Researcher: How does an antibody grip a surface that mixes acidic side chains, aromatic rings and an arginine-bearing stretch with exposed backbone? That is the problem at this site on a SET domain-containing protein-lysine N-methyltransferase from a Verrucomicrobiota bacterium.

The target sequence is: MKPYKIEVKPSLGRGRGVFAIQPISRDELIESCPVIRFEPRNTAVLEATPLHDYLYSWSNDYREVAIALGYGSLYNHSDEPNALYHTNRNRNAIDFIATRPIAAGEEVTISYIDSSDSSKKLWFKVV

The starting Fv is: VH: QVQLQQSGAELVRAGSSVKMSCKASGYISTKLRINWVKQRPGQGLEWIGYINIVRGVSSYNEKFKGKTTLTVDRSSSTAYMQLRSLTSEDAAVYFCARRYRAGPNEYGYYYDSWGQGTTLTVSS VL: DIQMTQTTSSLSASLGDRVTISCRASQDISKRLNWYQQKPDGTVKLLIYYASNLESGVPSRFSGSGSGTDYSLTISNLEHEDIATYFCQQQDYLSATFGGGTKLEIK

In silico complex, binder last:
């Protein structure tokens, strides 16, 4: 399924990025990305490959990981992000949701920063 | 911004072990790797290995596998390097360095923050 | 393994000069080349990543270039604060290899 309001293009200093091609409202679902999930025994193997940059935590204890499909692996970090991601276990997906209005042409960004409390990563998202 | 704070200088007898630390302050990510680098006087920089500070997964330069052990205390965001069976060849300054990425970009990997270094002196 | 060579170990220049520090890889590294500055007090910082990208906060008088096996760091309009040793580094997703360093002195 092709994302409706987003495209991939060069991001200055960061390779590729995901950009809005039309306005996205606060709290709007930007993309729901199906995932490939991995059992905990695979995490060390994945860490030893280039895929380690694309891992999302799937469980609170950081033992389960996933790779997001669609554009889900291409969202860049910002210290002032305009989106967040949420683990949607019912759909086996990671959902990207705008936290403020995003203008057409604006890059969609998330936070890669983990807080000192690992459980906050699961609370980072809107339900 | 992340700062890396390393433990103080060490003077240790040949044949014994030493354990030094590198504390990361600031935001921690599952993508954060703490790398260790050795610098002997008159020699350049040598990469020792890395550890993922959240997941605890490590990898070593083959030259250092029998010499070093990398561990983490995730609750304090502190990486540790233990050097065993010390010899005069181990006397050096040891740096920790953060490998940081702003995104899954195509511009390779680099160390964007370095600790101040820990000087190890080995006595006979 | 990939070896990184900086054939010039020491370089002396005057304030205001333009200098170029060379780095050669034993094989094509596809611009996966970084430059670091080590000040006399031992502190290390990143200058250039991916051959030519300037790190935030680094003065624009620093620039990097090169491809394949041959890379260079150029410093224009030398200042006293540029007294340092400069290391090139190749890094992939696992490991890193450093050049031997080039010590820059200003007369």
């Amino acid at each position: 399924m092709k994302p409706y309001k987003i495209e991939v293009k060069p991001s200055l200093g960061r390779g590729r990025g995901v950009f809005a091609i039309q306005p996205i409202s606060r709290d709007e679902l930007i993309e729901s990305c199906p995932v490939i999930r991995f059992e905990p025994r695979n995490t060390a193997v994945l860490e030893a490959t280039p895929l380690h940059d694309y891992l999302y935590s799937w469980s609170n204890d950081y033992r389960e990981v996933a790779i997001a499909l669609g554009y889900g692996s291409l969202y860049n970090h910002s210290d002032e992000p305009n989106a967040l991601y949420h683990t949607n276990r019912n759909r086996n997906a990671i959902d990207f949701i705008a936290t403020r209005p995003i203008a057409a042409g604006e890059e969609v960004t998330i936070s890669y920063i983990d807080s000192s409390d690992s459980s906050k990563k699961l609370w980072f998202k809107v339900v | 911004q992340v700062q890396l704070q390393q433990s103080g200088a060490e003077l240790v007898r040949a044949g014994s072990s030493v354990k030094m630390s590198c504390k990361a302050s600031g935001y921690i990510s599952t993508k954060l790797r703490i790398n260790w680098v050795k610098q002997r006087p008159g020699q350049g920089l040598e990469w020792i290995g890395y550890i993922n500070i959240v997941r605890g997964v490590s990898s070593y330069n083959e030259k250092f596998k029998g010499k070093t052990t990398l561990t983490v205390d995730r609750s304090s965001s502190t990486a540790y390097m233990q050097l065993r069976s010390l010899t005069s060849e181990d006397a050096a300054v040891y740096f920790c360095a953060r490998r940081y990425r702003a995104g899954p970009n195509e511009y390779g990997y680099y160390y964007d923050s370095w600790g101040q270094g820990t000087t190890l002196t080995v006595s006979s | 393994d990939i070896q990184m060579t900086q054939t010039t170990s020491s370089l002396s220049a005057s304030l205001g000069d333009r200098v170029t520090i060379s780095c050669r890889a034993s094989q094509d590294i596809s611009k996966r080349l970084n430059w670091y500055q080590q000040k006399p007090d031992g502190t290390v910082k990143l200058l250039i990543y991916y051959a030519s990208n300037l790190e935030s906060g680094v003065p624009s008088r620093f620039s990097g270039s090169g491809s394949g096996t041959d890379y260079s760091l150029t410093i224009s309009n030398l200042e006293h604060e540029d007294i340092a040793t400069y290391f090139c580094q190749q890094q992939d997703y696992l490991s890193a290899t450093f050049g031997g360093g080039t010590k820059l002195e200003i007369k």

Modeller: All structures and binding effects here are computed, not measured. HC and LC mark the antibody's heavy and light chains, each numbered sequentially.

Researcher: What does HC Y100G/R101P do in CDR-H3?

Modeller: Predicted affinity is about level, so the start remains the current lead. HC R101 gives up its salt bridge to target D53, and HC A102 loses its backbone hydrogen bond to target H77. HC Y100 only grazed that histidine. HC R99 also pairs with target D53, which may cushion the loss.

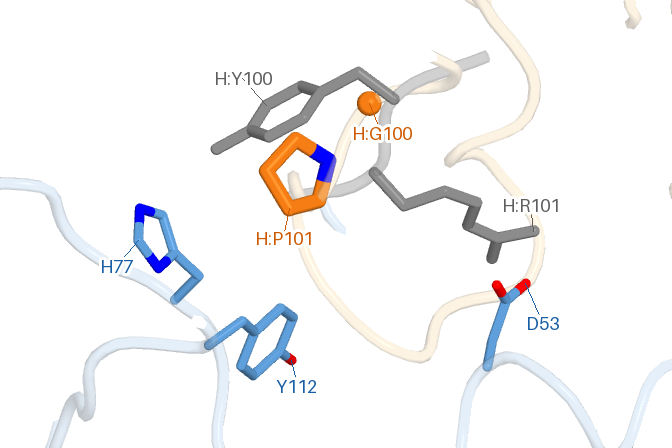
HC Y100G/R101P near target D53, H77 and Y112, with old side chains gray, new ones orange and target residues blue. Only one of the repeated predictions is pictured each time, with dashes for its possible hydrogen bonds; some don't hold up in repeat predictions, and the text doesn't count them.

Researcher: And HC N52Y/R55V in CDR-H2?

Modeller: It is predicted to bind far worse, with no reliable placement on the target. HC N52 hydrogen-bonded to target E47, and HC R55 formed a salt bridge with it. Stripping that carboxylate of both partners is a plausible cause, though the changes cannot be separated.

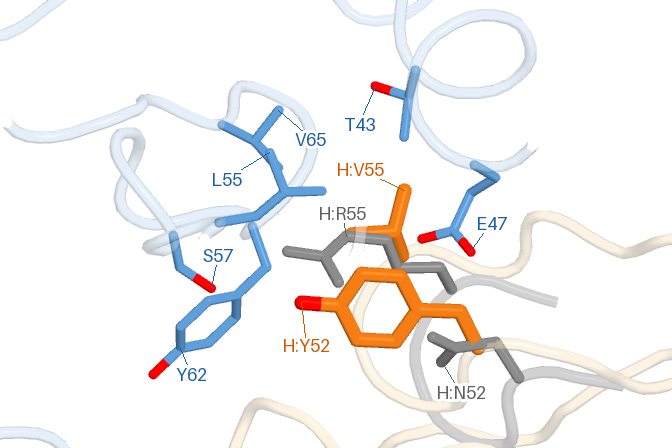
HC N52Y/R55V near target E47, S57, Y62 and V65.

Researcher: What about HC A102D in CDR-H3?

Modeller: The predicted effect is neutral, and the change is not kept. Like alanine, aspartate rests against target R14 and bonds to the backbone of target H77, against which it now also packs. No salt bridge appears despite the neighbouring arginine.

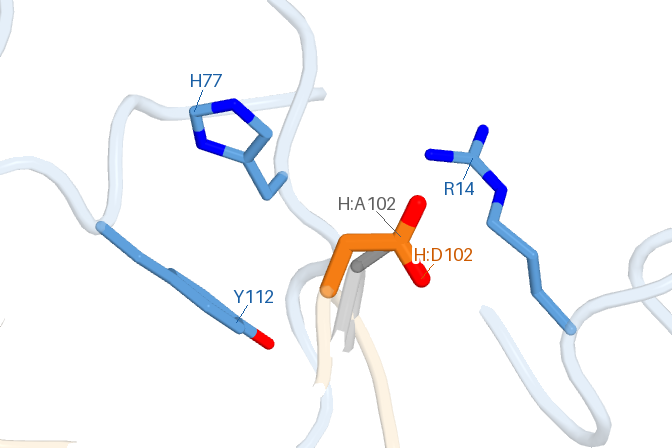
HC A102D beside target R14, H77 and Y112.

Researcher: How does HC G103V/E106R fare in the same loop?

Modeller: Predicted affinity falls. HC E106 paired with target R16, whereas arginine turns to target G13 and R14. Valine finds no lasting contact where glycine brushed target N76 and Y112, and HC A102 loses its backbone bond. Charge reversal, added bulk or both could be responsible.

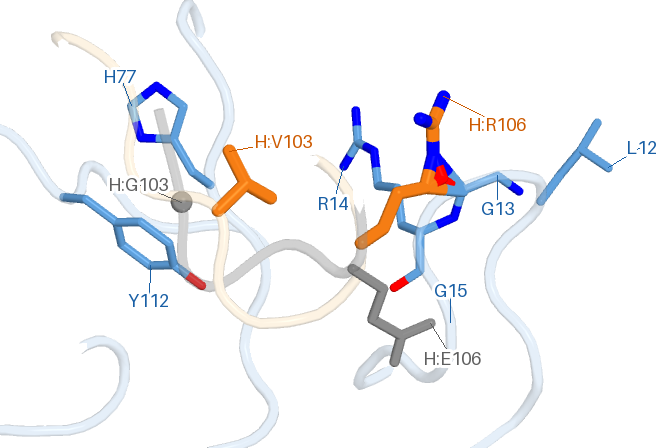
HC G103V/E106R near target G13, R14 and H77, with the old binder laid onto the new pose.

Researcher: And HC G103D alone?

Modeller: This variant is a poorer predicted binder. Aspartate gains a hydrogen bond to the backbone of target R16, but HC A102 loses its bond to target H77, and HC Y109 stops packing on target H52. Accommodating the larger side chain may displace the loop.

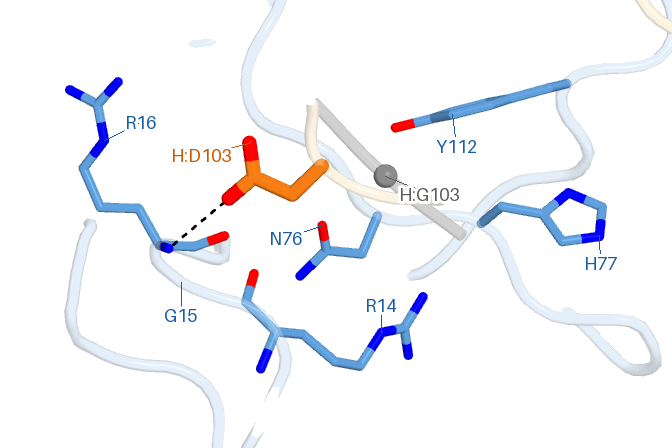
HC G103D near target R16, N76 and H77.

Researcher: What happens with HC T30F in CDR-H1?

Modeller: Predicted binding holds steady, so the current lead stands. Threonine lay against target Y62, while phenylalanine lies against target Y56, apparently an even trade between aromatic partners.

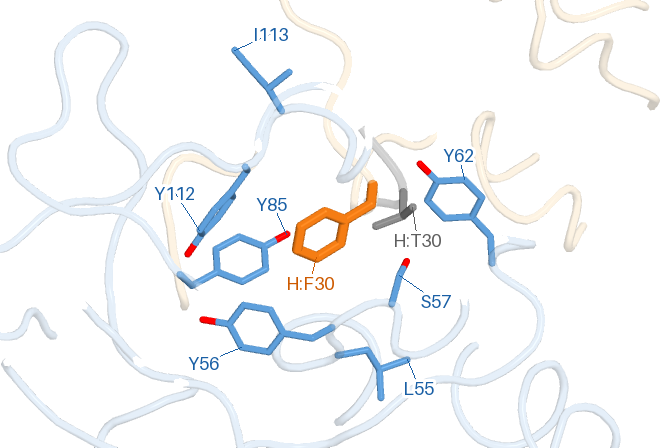
HC T30F near target Y56, Y62 and Y112.

Researcher: What does HC N52D do by itself?

Modeller: The modelled interaction gets far weaker, and no dependable pose emerges. Asparagine's amide can donate a hydrogen bond to target E47. Aspartate is nearly the same size, but probably replaces that bond with repulsion between carboxylates.

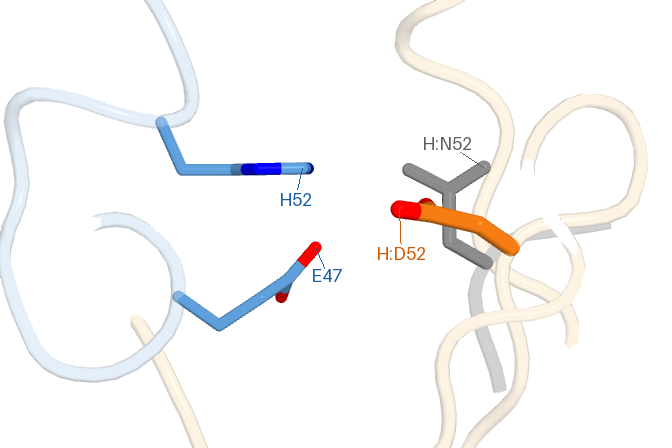
HC N52D beside target E47 and H52.

Researcher: And HC V54P/R101Y, spanning CDR-H2 and CDR-H3?

Modeller: The predicted effect is negative. Proline keeps valine's contact with target Y62. Tyrosine packs on target D53 and Y112 without arginine's salt bridge, while HC R99 and Y109 stop packing on target H52. That bridge was lost earlier at no net cost, so it need not be the explanation.

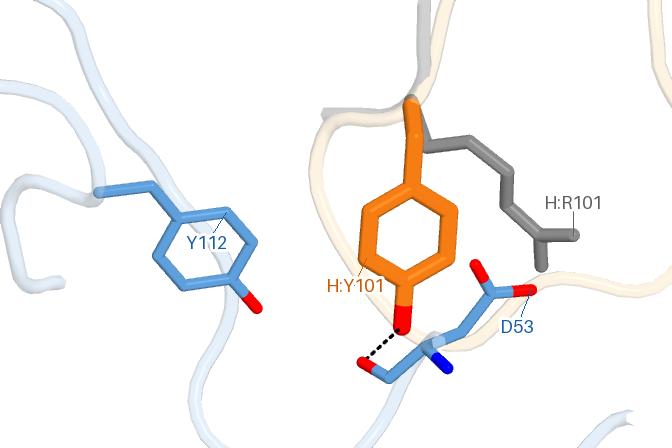
HC R101Y beside target D53 and Y112.

Researcher: How about HC R55K with LC Y93F?

Modeller: Predicted affinity falls sharply, leaving no trustworthy pose. HC R55 paired with target E47, and LC Y93 in CDR-L3 covered target A48, T49 and P50. Lysine keeps the charge but lacks arginine's broad hydrogen-bonding group, and phenylalanine drops a hydroxyl. Either seemingly mild change could matter.

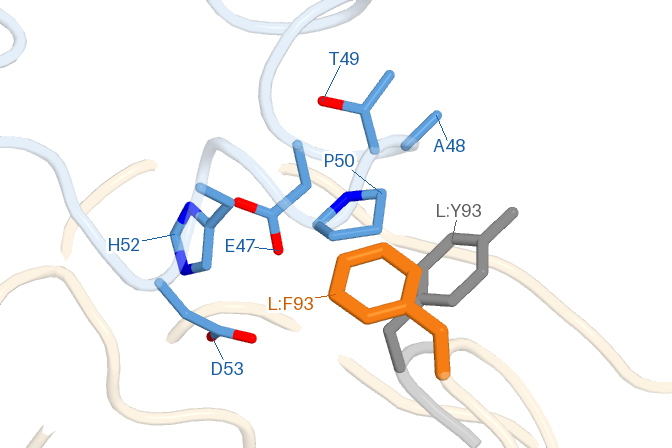
LC Y93F near target A48, T49 and P50.

Researcher: What comes of HC Y27W in CDR-H1?

Modeller: It is a better predicted binder and becomes the current lead. Both rings pack on target I113, but the larger indole may cover that hydrophobic side chain more fully. HC R55 also gains a hydrogen bond to the backbone of target Y62.

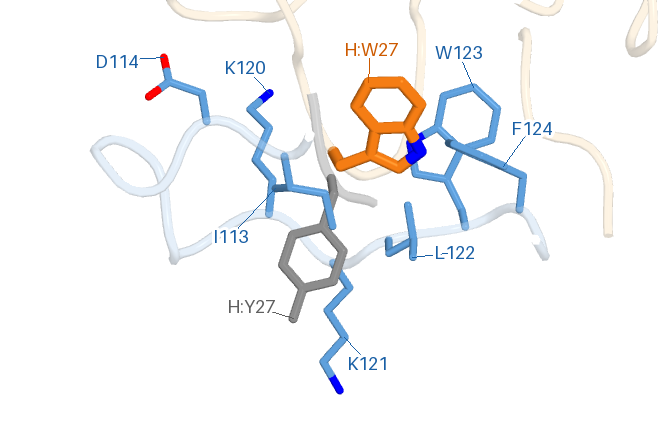
HC Y27W near target I113, W123 and F124.

Researcher: And LC L94V in CDR-L3?

Modeller: The modelled interaction gets weaker. Valine still touches target A48, as leucine did, while HC K31 replaces HC R101 in packing on target D53. The shorter side chain may fit less snugly, but the contacts give no clear reason.

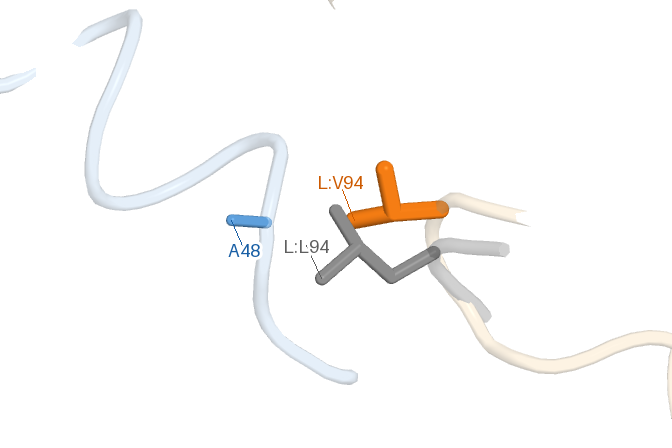
LC L94V beside target A48.

Researcher: What does HC Y107P do in CDR-H3?

Modeller: Predicted affinity rises, making this the current lead. Tyrosine packed on target G13, whereas proline only skims target G13 and G15. However, HC N105 now packs and hydrogen-bonds with target R16, and HC P104 meets target D53. Proline's restricted backbone may position its neighbours more favourably.

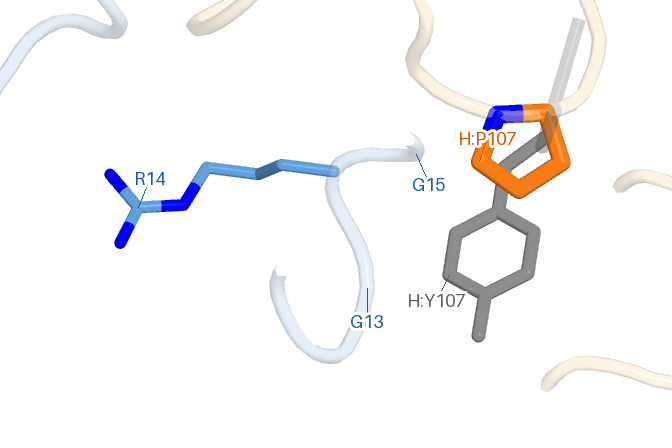
HC Y107P beside target G13, R14 and G15.

Researcher: And HC T30I on that background?

Modeller: This variant is predicted to bind much worse. Isoleucine packs on target Y56 instead of Y62 and makes a backbone bond to target Y112. Meanwhile, HC S29 loses its bond to that residue, and HC R55 loses hydrogen bonds to target S57 and Y62. Phenylalanine switched tyrosines harmlessly on an earlier lead, so these wider losses seem the likelier cause.

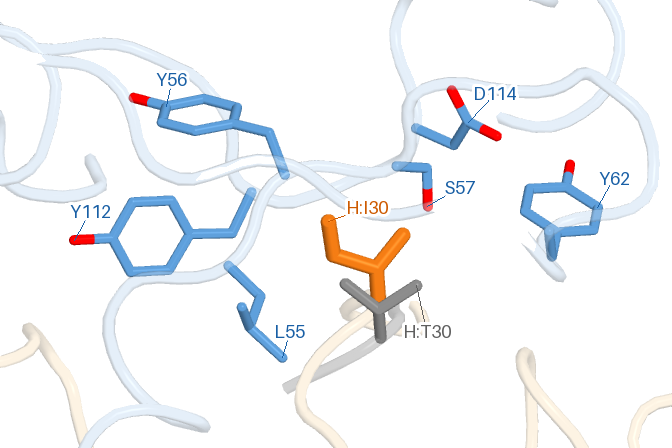
HC T30I near target Y56, S57, Y62 and Y112.

Researcher: How does HC Y50L/N105T fare, in CDR-H2 and CDR-H3?

Modeller: The modelled interaction gets stronger, and both changes join the current lead. Leucine drops tyrosine's glancing contact with target E47. Threonine exchanges asparagine's hydrogen bonds with target R16 and Y54 for bonds to the backbone of target R14 and R16. HC R33 also gains a salt bridge to target D53. These polar contacts may explain the gain, but neither change can be credited alone.

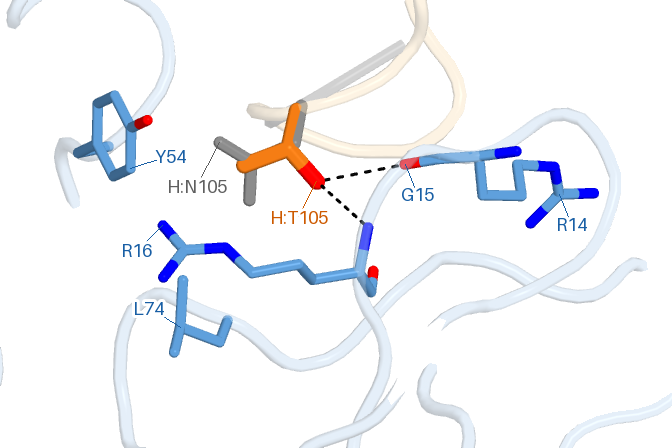
HC N105T near target R14, R16 and Y54.

Researcher: What about HC Y109V in CDR-H3?

Modeller: It is predicted to bind worse. By now tyrosine only brushes target D53, and valine makes no persistent contact. So small a loss explains little, though the ring might support the loop's shape.

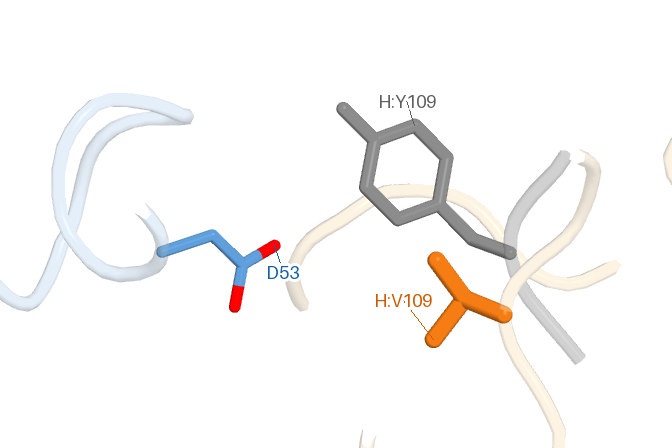
HC Y109V near target D53.

Researcher: And HC G103S?

Modeller: Predicted affinity is essentially unchanged, and glycine stays. Serine adds hydrogen bonds to target N76 and the backbone of target R14, while HC P107 loses its packing on that arginine. A small side chain seems tolerable here, but extra bonds bring no net gain.

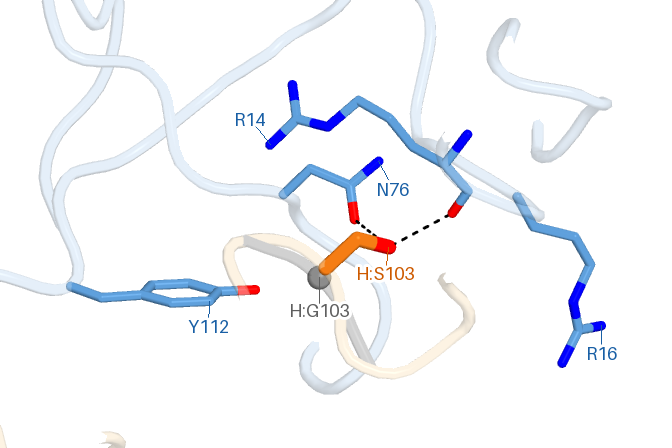
HC G103S near target R14, N76 and Y112.

Researcher: What does HC Y100T do?

Modeller: The predicted effect is strongly negative. In the current lead, tyrosine packs on target Y112. Threonine loses that contact, and the bonds from HC S29 to target Y112 and HC A102 to target H77 disappear. Glycine was tolerated alongside HC R101P before this ring contact existed, so the tyrosine's value probably depends on its surroundings.

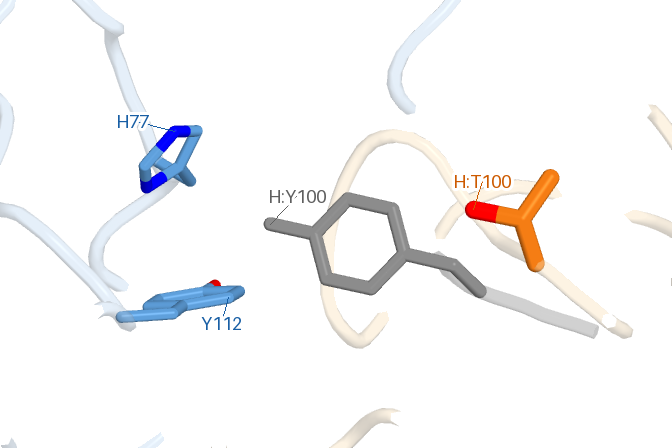
HC Y100T near target H77 and Y112.

Researcher: Which design comes out best overall?

Modeller: HC Y27W/Y50L/N105T/Y107P, with the light chain unchanged. It is a far better predicted binder than the start, with a confidently modelled interface.

Its sequence is: VH: QVQLQQSGAELVRAGSSVKMSCKASGWISTKLRINWVKQRPGQGLEWIGLINIVRGVSSYNEKFKGKTTLTVDRSSSTAYMQLRSLTSEDAAVYFCARRYRAGPTEPGYYYDSWGQGTTLTVSS VL: DIQMTQTTSSLSASLGDRVTISCRASQDISKRLNWYQQKPDGTVKLLIYYASNLESGVPSRFSGSGSGTDYSLTISNLEHEDIATYFCQQQDYLSATFGGGTKLEIK

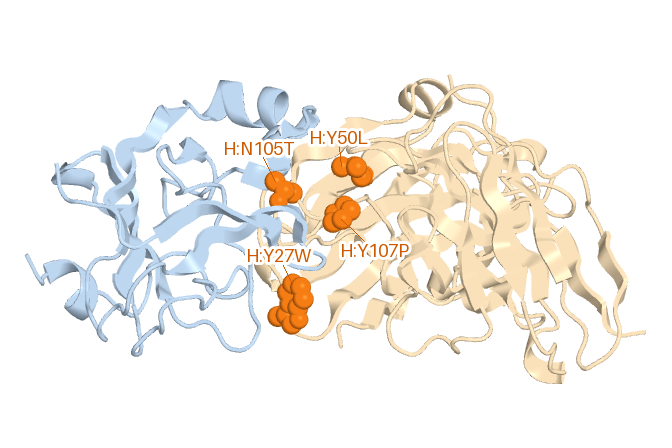
The whole final complex, with the target pale blue, the binder pale orange and side chains that differ from the start as orange spheres.

Researcher: So what does this target want from a binder?

Modeller: The predictions favour hydrogen-bond donors and positive charges around its acids. HC R33, N52 and R55 surround target E47, while HC R33, R99 and R101 pair with target D53. The neutral amide at HC 52 has the clearest individual support.

Around that polar centre, they favour tryptophan at HC 27 against target I113, tyrosine at HC 100 against target Y112, and leucine at LC 94 against target A48. LC Y93 covers target T49 and P50. In CDR-H3, they favour glycine or serine at HC 103, proline at HC 107 and tyrosine at HC 109. Threonine at HC 105, supported only together with leucine at HC 50, bonds to the backbone of target R14 and R16.

They argue against an acid beside target E47, aspartate at HC 103 and isoleucine at HC 30, and urge caution in replacing HC R55. Even conservative changes can be costly, and a new contact is worth little if neighbouring ones are lost.